# Single-residue swaps in a nanobody against UPF0235 protein HUU60_11145

The target is the bacterial UPF0235 protein HUU60_11145.

Target sequence: MVIKVKVIPRSAKNSLEETADGSYVARVTAPPIEGAANEAVIKLLAEHFDAAKSRIKLLSGAKSRMKRFELCE

Starting nanobody, numbered sequentially along the chain: EVQLVESGGGLVQPGGSLTLSCAASGSSYIFPNMAWYRQAPGKKRELVAGIKFSGRTKYMDSVKGRFTISRDNAKNSVYLQMNSLRAEDTAVYYCAASRKGRSDYFSYWGQGTLVTVSS

A model of the two together, with the target as the first chain:
Amino acid sequence: MVIKVKVIPRSAKNSLEETADGSYVARVTAPPIEGAANEAVIKLLAEHFDAAKSRIKLLSGAKSRMKRFELCE
Amino acid sequence: EVQLVESGGGLVQPGGSLTLSCAASGSSYIFPNMAWYRQAPGKKRELVAGIKFSGRTKYMDSVKGRFTISRDNAKNSVYLQMNSLRAEDTAVYYCAASRKGRSDYFSYWGQGTLVTVSS
Repeated sequence: MVIKVKVIPRSAKNSLEETADGSYVARVTAPPIEGAANEAVIKLLAEHFDAAKSRIKLLSGAKSRMKRFELCE
Repeated sequence: EVQLVESGGGLVQPGGSLTLSCAASGSSYIFPNMAWYRQAPGKKRELVAGIKFSGRTKYMDSVKGRFTISRDNAKNSVYLQMNSLRAEDTAVYYCAASRKGRSDYFSYWGQGTLVTVSS
């Protein structure tokens, strides 16, 4: 399953918010460096779905604030 | 918008079995939490079983060992296998789903399917 996430780095808190179109907004405290923001989003998604982080893969947008993740079965 | 549609209710004898199904339609939402609730006449609606996207489950004490909740994430569907049915299981059963990660918060509800357990 594919999850679209808009990432807002350098926020006051880590949070995940659902939007009406089925996508998400992730606010992360991490700076906008590729690995830090991506890992912070993976942690938020893992908690949200009660799933191991290994079930969440970045598909696209590694250097973009608009990212796509796969949530593996 | 999003529609939760239950099916599989009916009349069954004590000791019998039924499978309830619920499908979410009209949306590509991914539900971290789905559940079955029931309401008997004159009683509060109660959680029967819940299931997370990961497959983790919980059950009310009176149904443990008799009921099994499962989900098909690709179909956005949740199921309740009910075995060893008793008269006290008679109720309208409701499918519920949440976009939140918390299992005690449900914003999407079906219209219900009646299960009657009677001789």

All structures and effects on binding described here are computed predictions, not measurements.

## 1. R99N

The CDR3 swap R99N scores far below the starting design, which remains the parent. Binder R99 lies against target E18 and hydrogen bonds to the backbone of target T19, while its own backbone bonds to target H48. With asparagine, the nanobody cannot be placed reliably on the target. The shorter, neutral side chain probably lacks the reach and charge that suit this acidic spot.

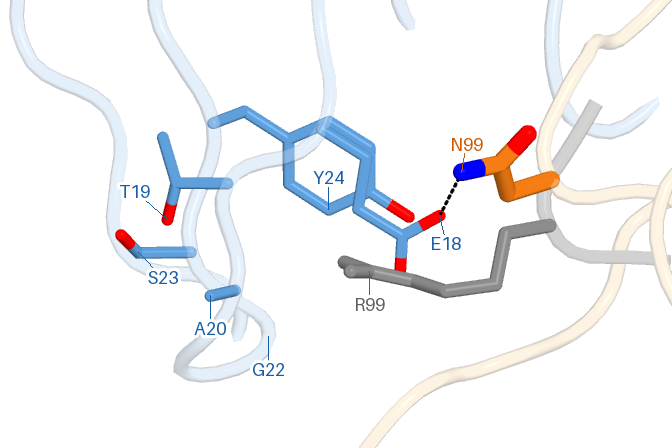
R99N near target E18, T19 and A20, with the old side chain in gray, the new one in orange and target residues in blue. Each close-up shows one of several predicted models, with close polar atoms joined by dashes; some don't hold up in repeat predictions, and the text doesn't count them.

## 2. R56I

With R56I in CDR2, the variant ranks lower than the parent and is set aside. Arginine forms a salt bridge with target D50, whereas isoleucine makes no lasting contact, and binder S54 also loses its hydrogen bond to the D50 backbone. Binder K52 gains a salt bridge to D50 and binder S28 a hydrogen bond to the backbone of target D21, but these apparently do not compensate.

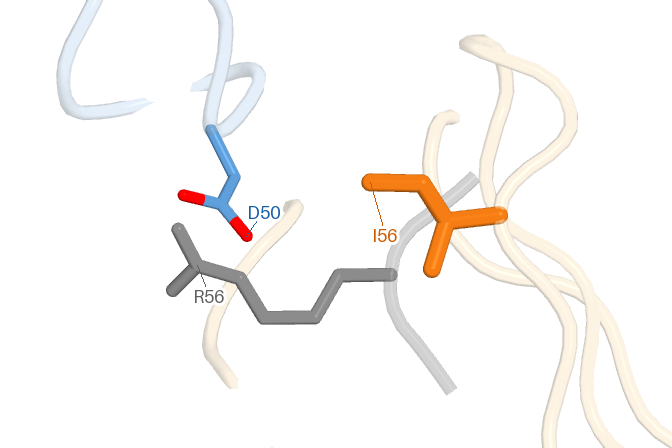
R56I beside target D50.

## 3. S54D

S54D, also in CDR2, ranks far lower, leaving the parent unchanged. The serine hydrogen bonds to both the side chain and the backbone of target D50, while the aspartate variant has no dependable predicted placement. A likely cause is repulsion, since the swap puts a negative charge next to an acidic target residue.

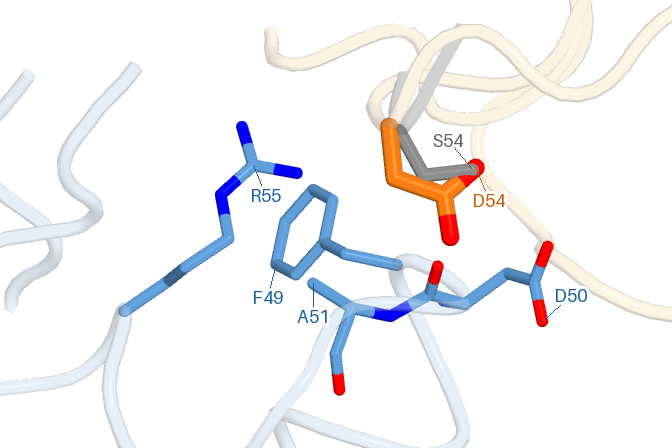
S54D laid onto the parent's pose, near target F49, D50, A51 and R55.

## 4. S28I

The S28I variant scores above the parent and takes its place. Serine at this CDR1 position has no consistent partner, whereas isoleucine rests against D21 in a target loop. Even a charged residue offers carbon atoms and backbone for close contact, and the larger side chain seems to benefit by reaching them.

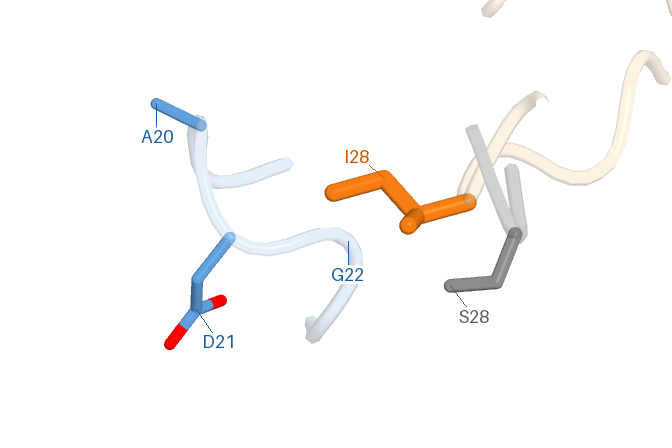
S28I next to target A20, D21 and G22.

## 5. F53W

In CDR2, F53W ranks higher, so the parent now carries both S28I and F53W. Phenylalanine sits against the hydrophobic target residues M1, F49 and L71. Tryptophan keeps F49 and L71 and, in this structure, exchanges M1 for target A51 and R55. Its broader ring system plausibly covers more of this largely nonpolar surface.

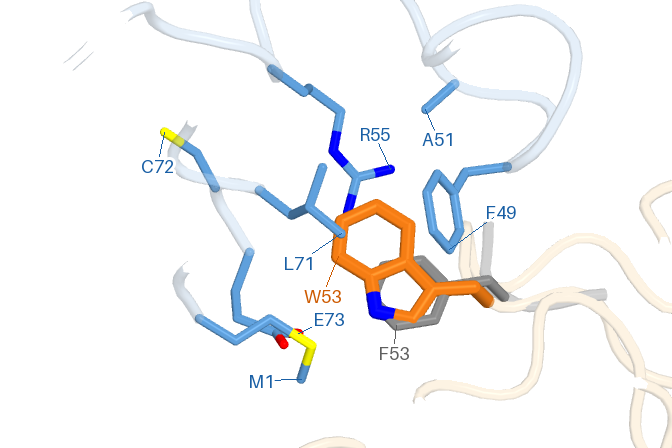
F53W among target M1, F49, A51, R55 and L71.

## 6. R99K

R99K scores below the parent and is not kept. Lysine preserves the positive charge, the contact with target E18 and the backbone hydrogen bond to target H48, but the bond to the backbone of target T19 disappears. Charge alone thus appears insufficient: arginine's longer side chain and flat guanidinium group may be better placed to donate that bond.

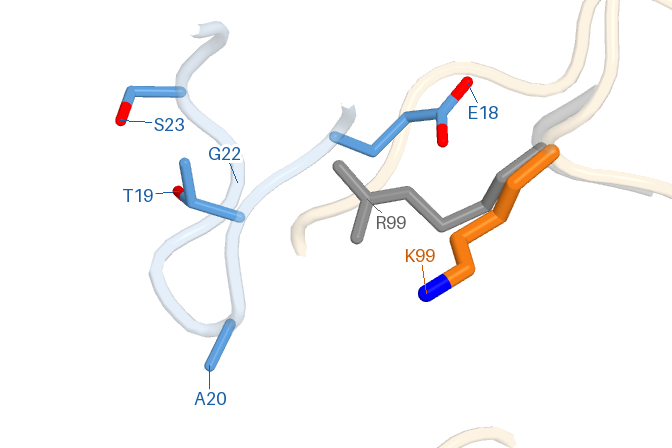
R99K alongside target E18, T19 and A20.

## 7. W53E

Introducing W53E puts the variant's score far below the parent's, and tryptophan stays. Its rings contact target F49, A51, R55 and L71, while glutamate yields no trustworthy model of the complex. Although target R55 could in principle pair with an acid, the loss of aromatic surface and the cost of burying a charge probably dominate.

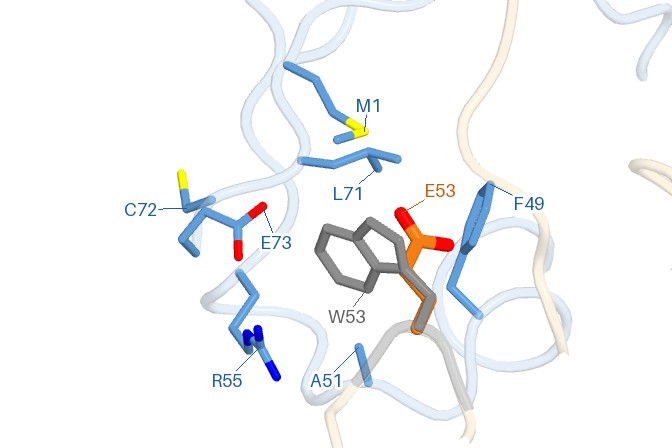
W53E superimposed on the parent's pose, with target F49, A51, R55 and L71.

## 8. S54G

S54G ranks higher and joins S28I and F53W in the parent. Before the swap, serine hydrogen bonds to the backbone of target D50 and touches target A51. Glycine instead uses its backbone to bond to target R55 and to the backbone of target F49, and binder R56 gains close contact with D50. Having no side chain, glycine may let CDR2 bend or approach in a way that serine hinders.

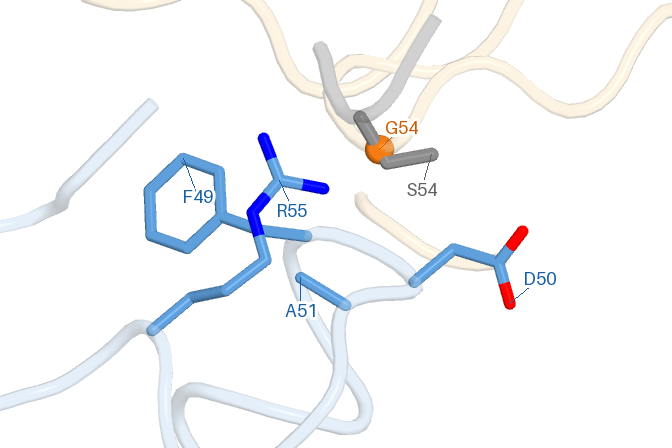
S54G with target F49, D50, A51 and R55.

## 9. P32Q

The CDR1 swap P32Q scores far below the parent and is dropped. Proline nestles against target H48 and F49, but glutamine retains only F49. A long, flexible polar side chain probably fits these rings less well than a compact one, though the lost contact alone hardly explains so large a fall.

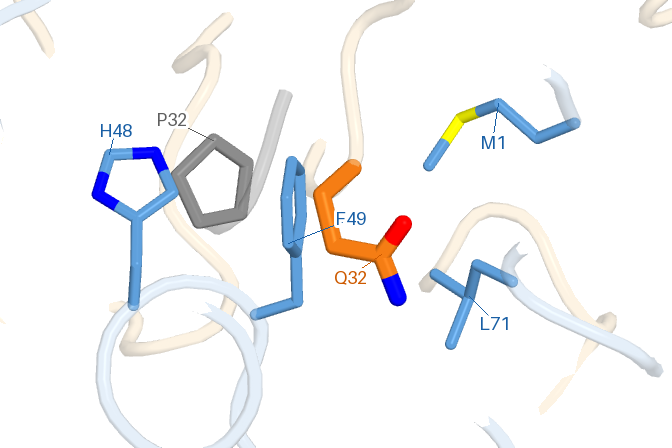
P32Q near target M1, H48, F49 and L71.

## 10. R99W

With R99W, the nanobody ranks far lower, so the parent keeps arginine. Tryptophan lies against target E18 and T19 and maintains the backbone bond to target H48, but it offers neither a positive charge nor the hydrogen bond to the T19 backbone. Elsewhere, binder I30 gains contact with target I3, and binder framework residue N73 loses a hydrogen bond to target E73. Bulk seems a poor substitute for arginine's polar interactions here.

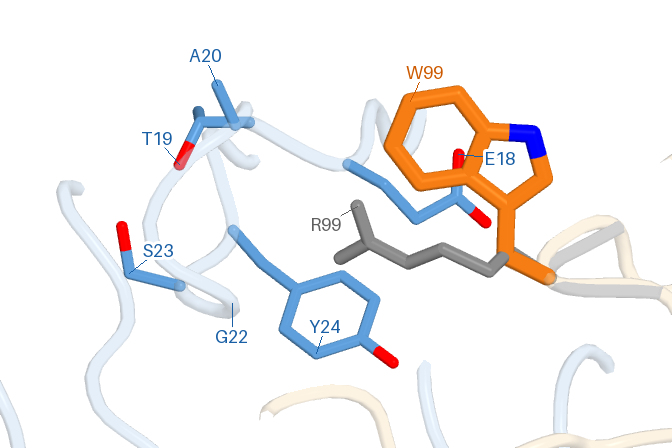
R99W beside target E18, T19 and A20.

## 11. P32Y

P32Y scores far below the parent and is not carried forward. Where proline meets target H48 and F49, tyrosine contacts target M1, F49 and L71 and hydrogen bonds to target R55, with the nanobody sitting differently. Binder R99 gains a salt bridge with target E18 and contacts with target G22. However, binder I30 and W53 both leave target F49, and binder K52 leaves target D50. The large ring appears to displace its neighbors from the hydrophobic patch.

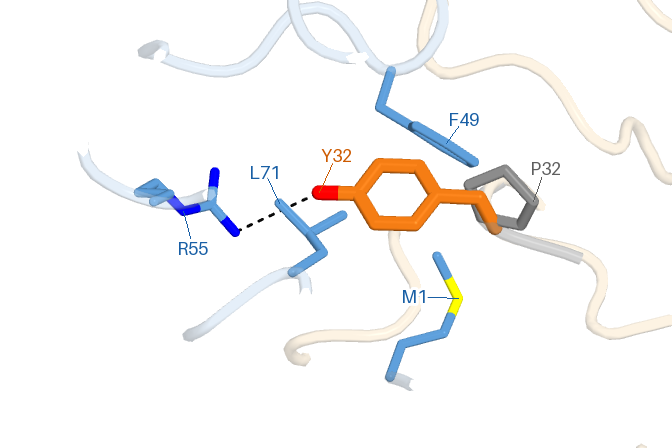
P32Y with the parent laid onto the new pose, showing target M1, F49, R55 and L71.

## 12. G101I

In CDR3, G101I ranks far lower, and the parent stands. Glycine only grazes target H48. Isoleucine, in a rearranged complex, contacts target A51, L71 and E73 and forms a backbone-to-backbone hydrogen bond with target F49. Binder Y29 and I30 now reach target E18, and binder W53 bonds to target E73, but binder I28 and Y29 lose contacts with the target loop around D21. The original arrangement may have no room for a branched side chain at this position.

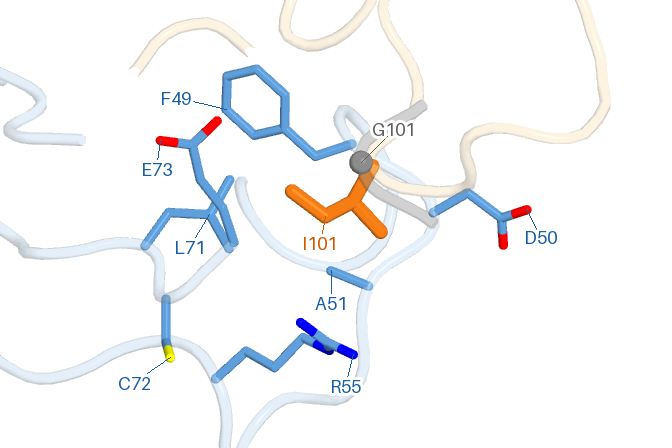
G101I with the parent overlaid on the new pose, showing target F49, A51, L71 and E73.

## 13. I30V

The I30V variant scores about level with the parent, which keeps isoleucine at this CDR1 position. Valine still touches target M1 and F49 but no longer reaches target L71, and binder W53 loses contact with M1. These losses seem tolerable while a nonpolar side chain covers M1 and F49.

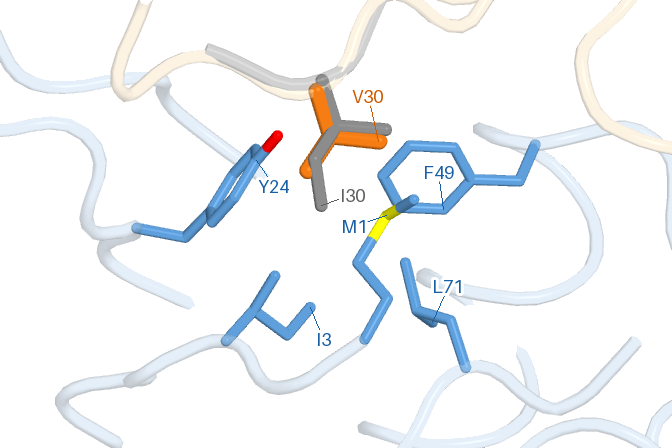
I30V among target M1, I3, F49 and L71.

## 14. P32T

P32T leaves the ranking essentially unchanged, and proline is retained. Threonine contacts target H48 and F49 just as proline does. Taken with the glutamine and tyrosine variants, this suggests that compact size matters more than the proline ring itself.

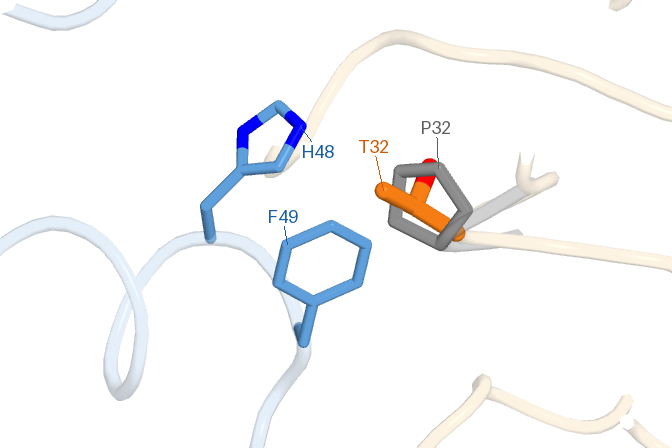
P32T next to target H48 and F49.

## 15. I30L

I30L ranks about the same as the parent and does not replace it. Leucine keeps target M1 and F49 and trades target L71 for I3, while binder N73 loses its hydrogen bond to target E73. The position appears to accept several aliphatic shapes, and the framework bond seems dispensable in this variant.

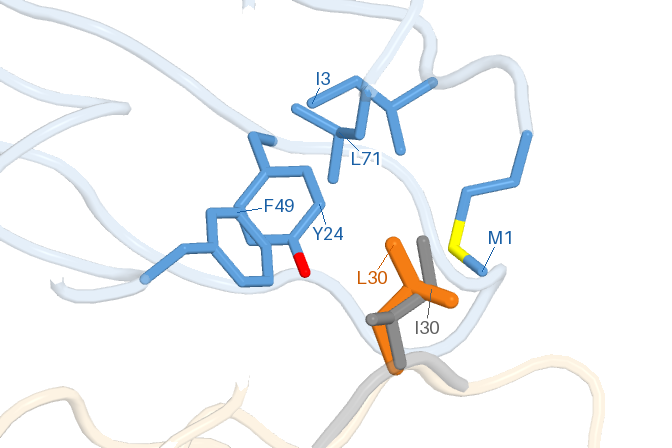
I30L near target M1, I3, F49 and L71.

## 16. W53E

Applied to the parent that now includes S54G, W53E again scores far below it and is discarded. Tryptophan here contacts target M1, F49, A51, R55 and L71, whereas the glutamate variant's placement is too uncertain to assign contacts. The backbone bonds available to neighboring binder G54 apparently cannot make up for losing the aromatic side chain.

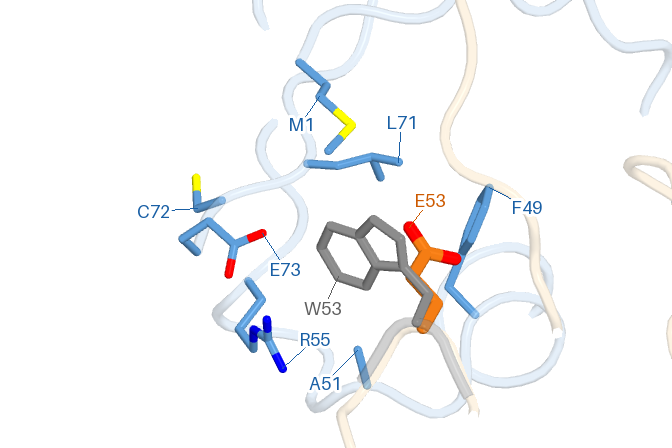
W53E laid onto the parent's pose, with target M1, F49, A51, R55 and L71.

## The highest-ranked design and the target's preferences

The best design combines S28I, F53W and S54G. It ranks far higher than the starting nanobody, and its interface is predicted with confidence.

Final sequence: EVQLVESGGGLVQPGGSLTLSCAASGSIYIFPNMAWYRQAPGKKRELVAGIKWGGRTKYMDSVKGRFTISRDNAKNSVYLQMNSLRAEDTAVYYCAASRKGRSDYFSYWGQGTLVTVSS

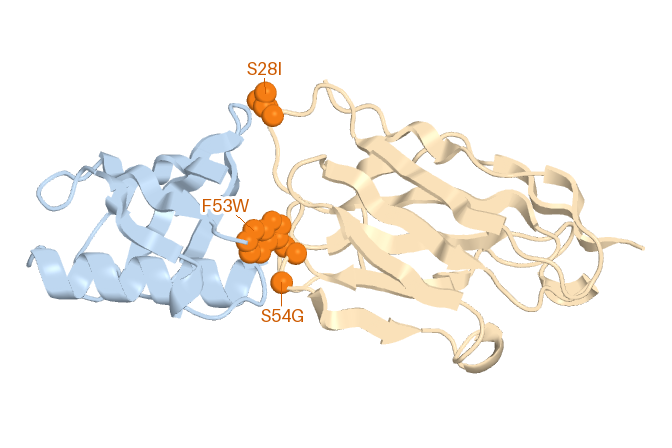
The whole final complex, with the target in pale blue, the binder in pale orange and side chains that differ from the start as orange spheres.

The predictions favor a binder that covers the hydrophobic patch of target M1, F49 and L71. Binder position 53 does best with a large aromatic residue, tryptophan ranking above phenylalanine. Position 30 accepts isoleucine, valine or leucine, and position 32 suits compact proline or threonine. Glycine is preferred at position 54, where its backbone bonds to the target.

Around this patch, the favored design meets acidic residues with basic ones: binder K52 and R56 at target D50, and binder R99 and K100 at target E18. Arginine outranks every alternative tried at positions 56 and 99. Binder I28 and Y29 engage the target loop around D21, although Y29, like K52 and K100, is not varied here.

The predictions disfavor acidic side chains at binder positions 53 and 54, the loss of either of those arginines, and long or bulky residues at positions 32 and 101, where new contacts can come at the expense of the arrangement that supports the rest of the interface.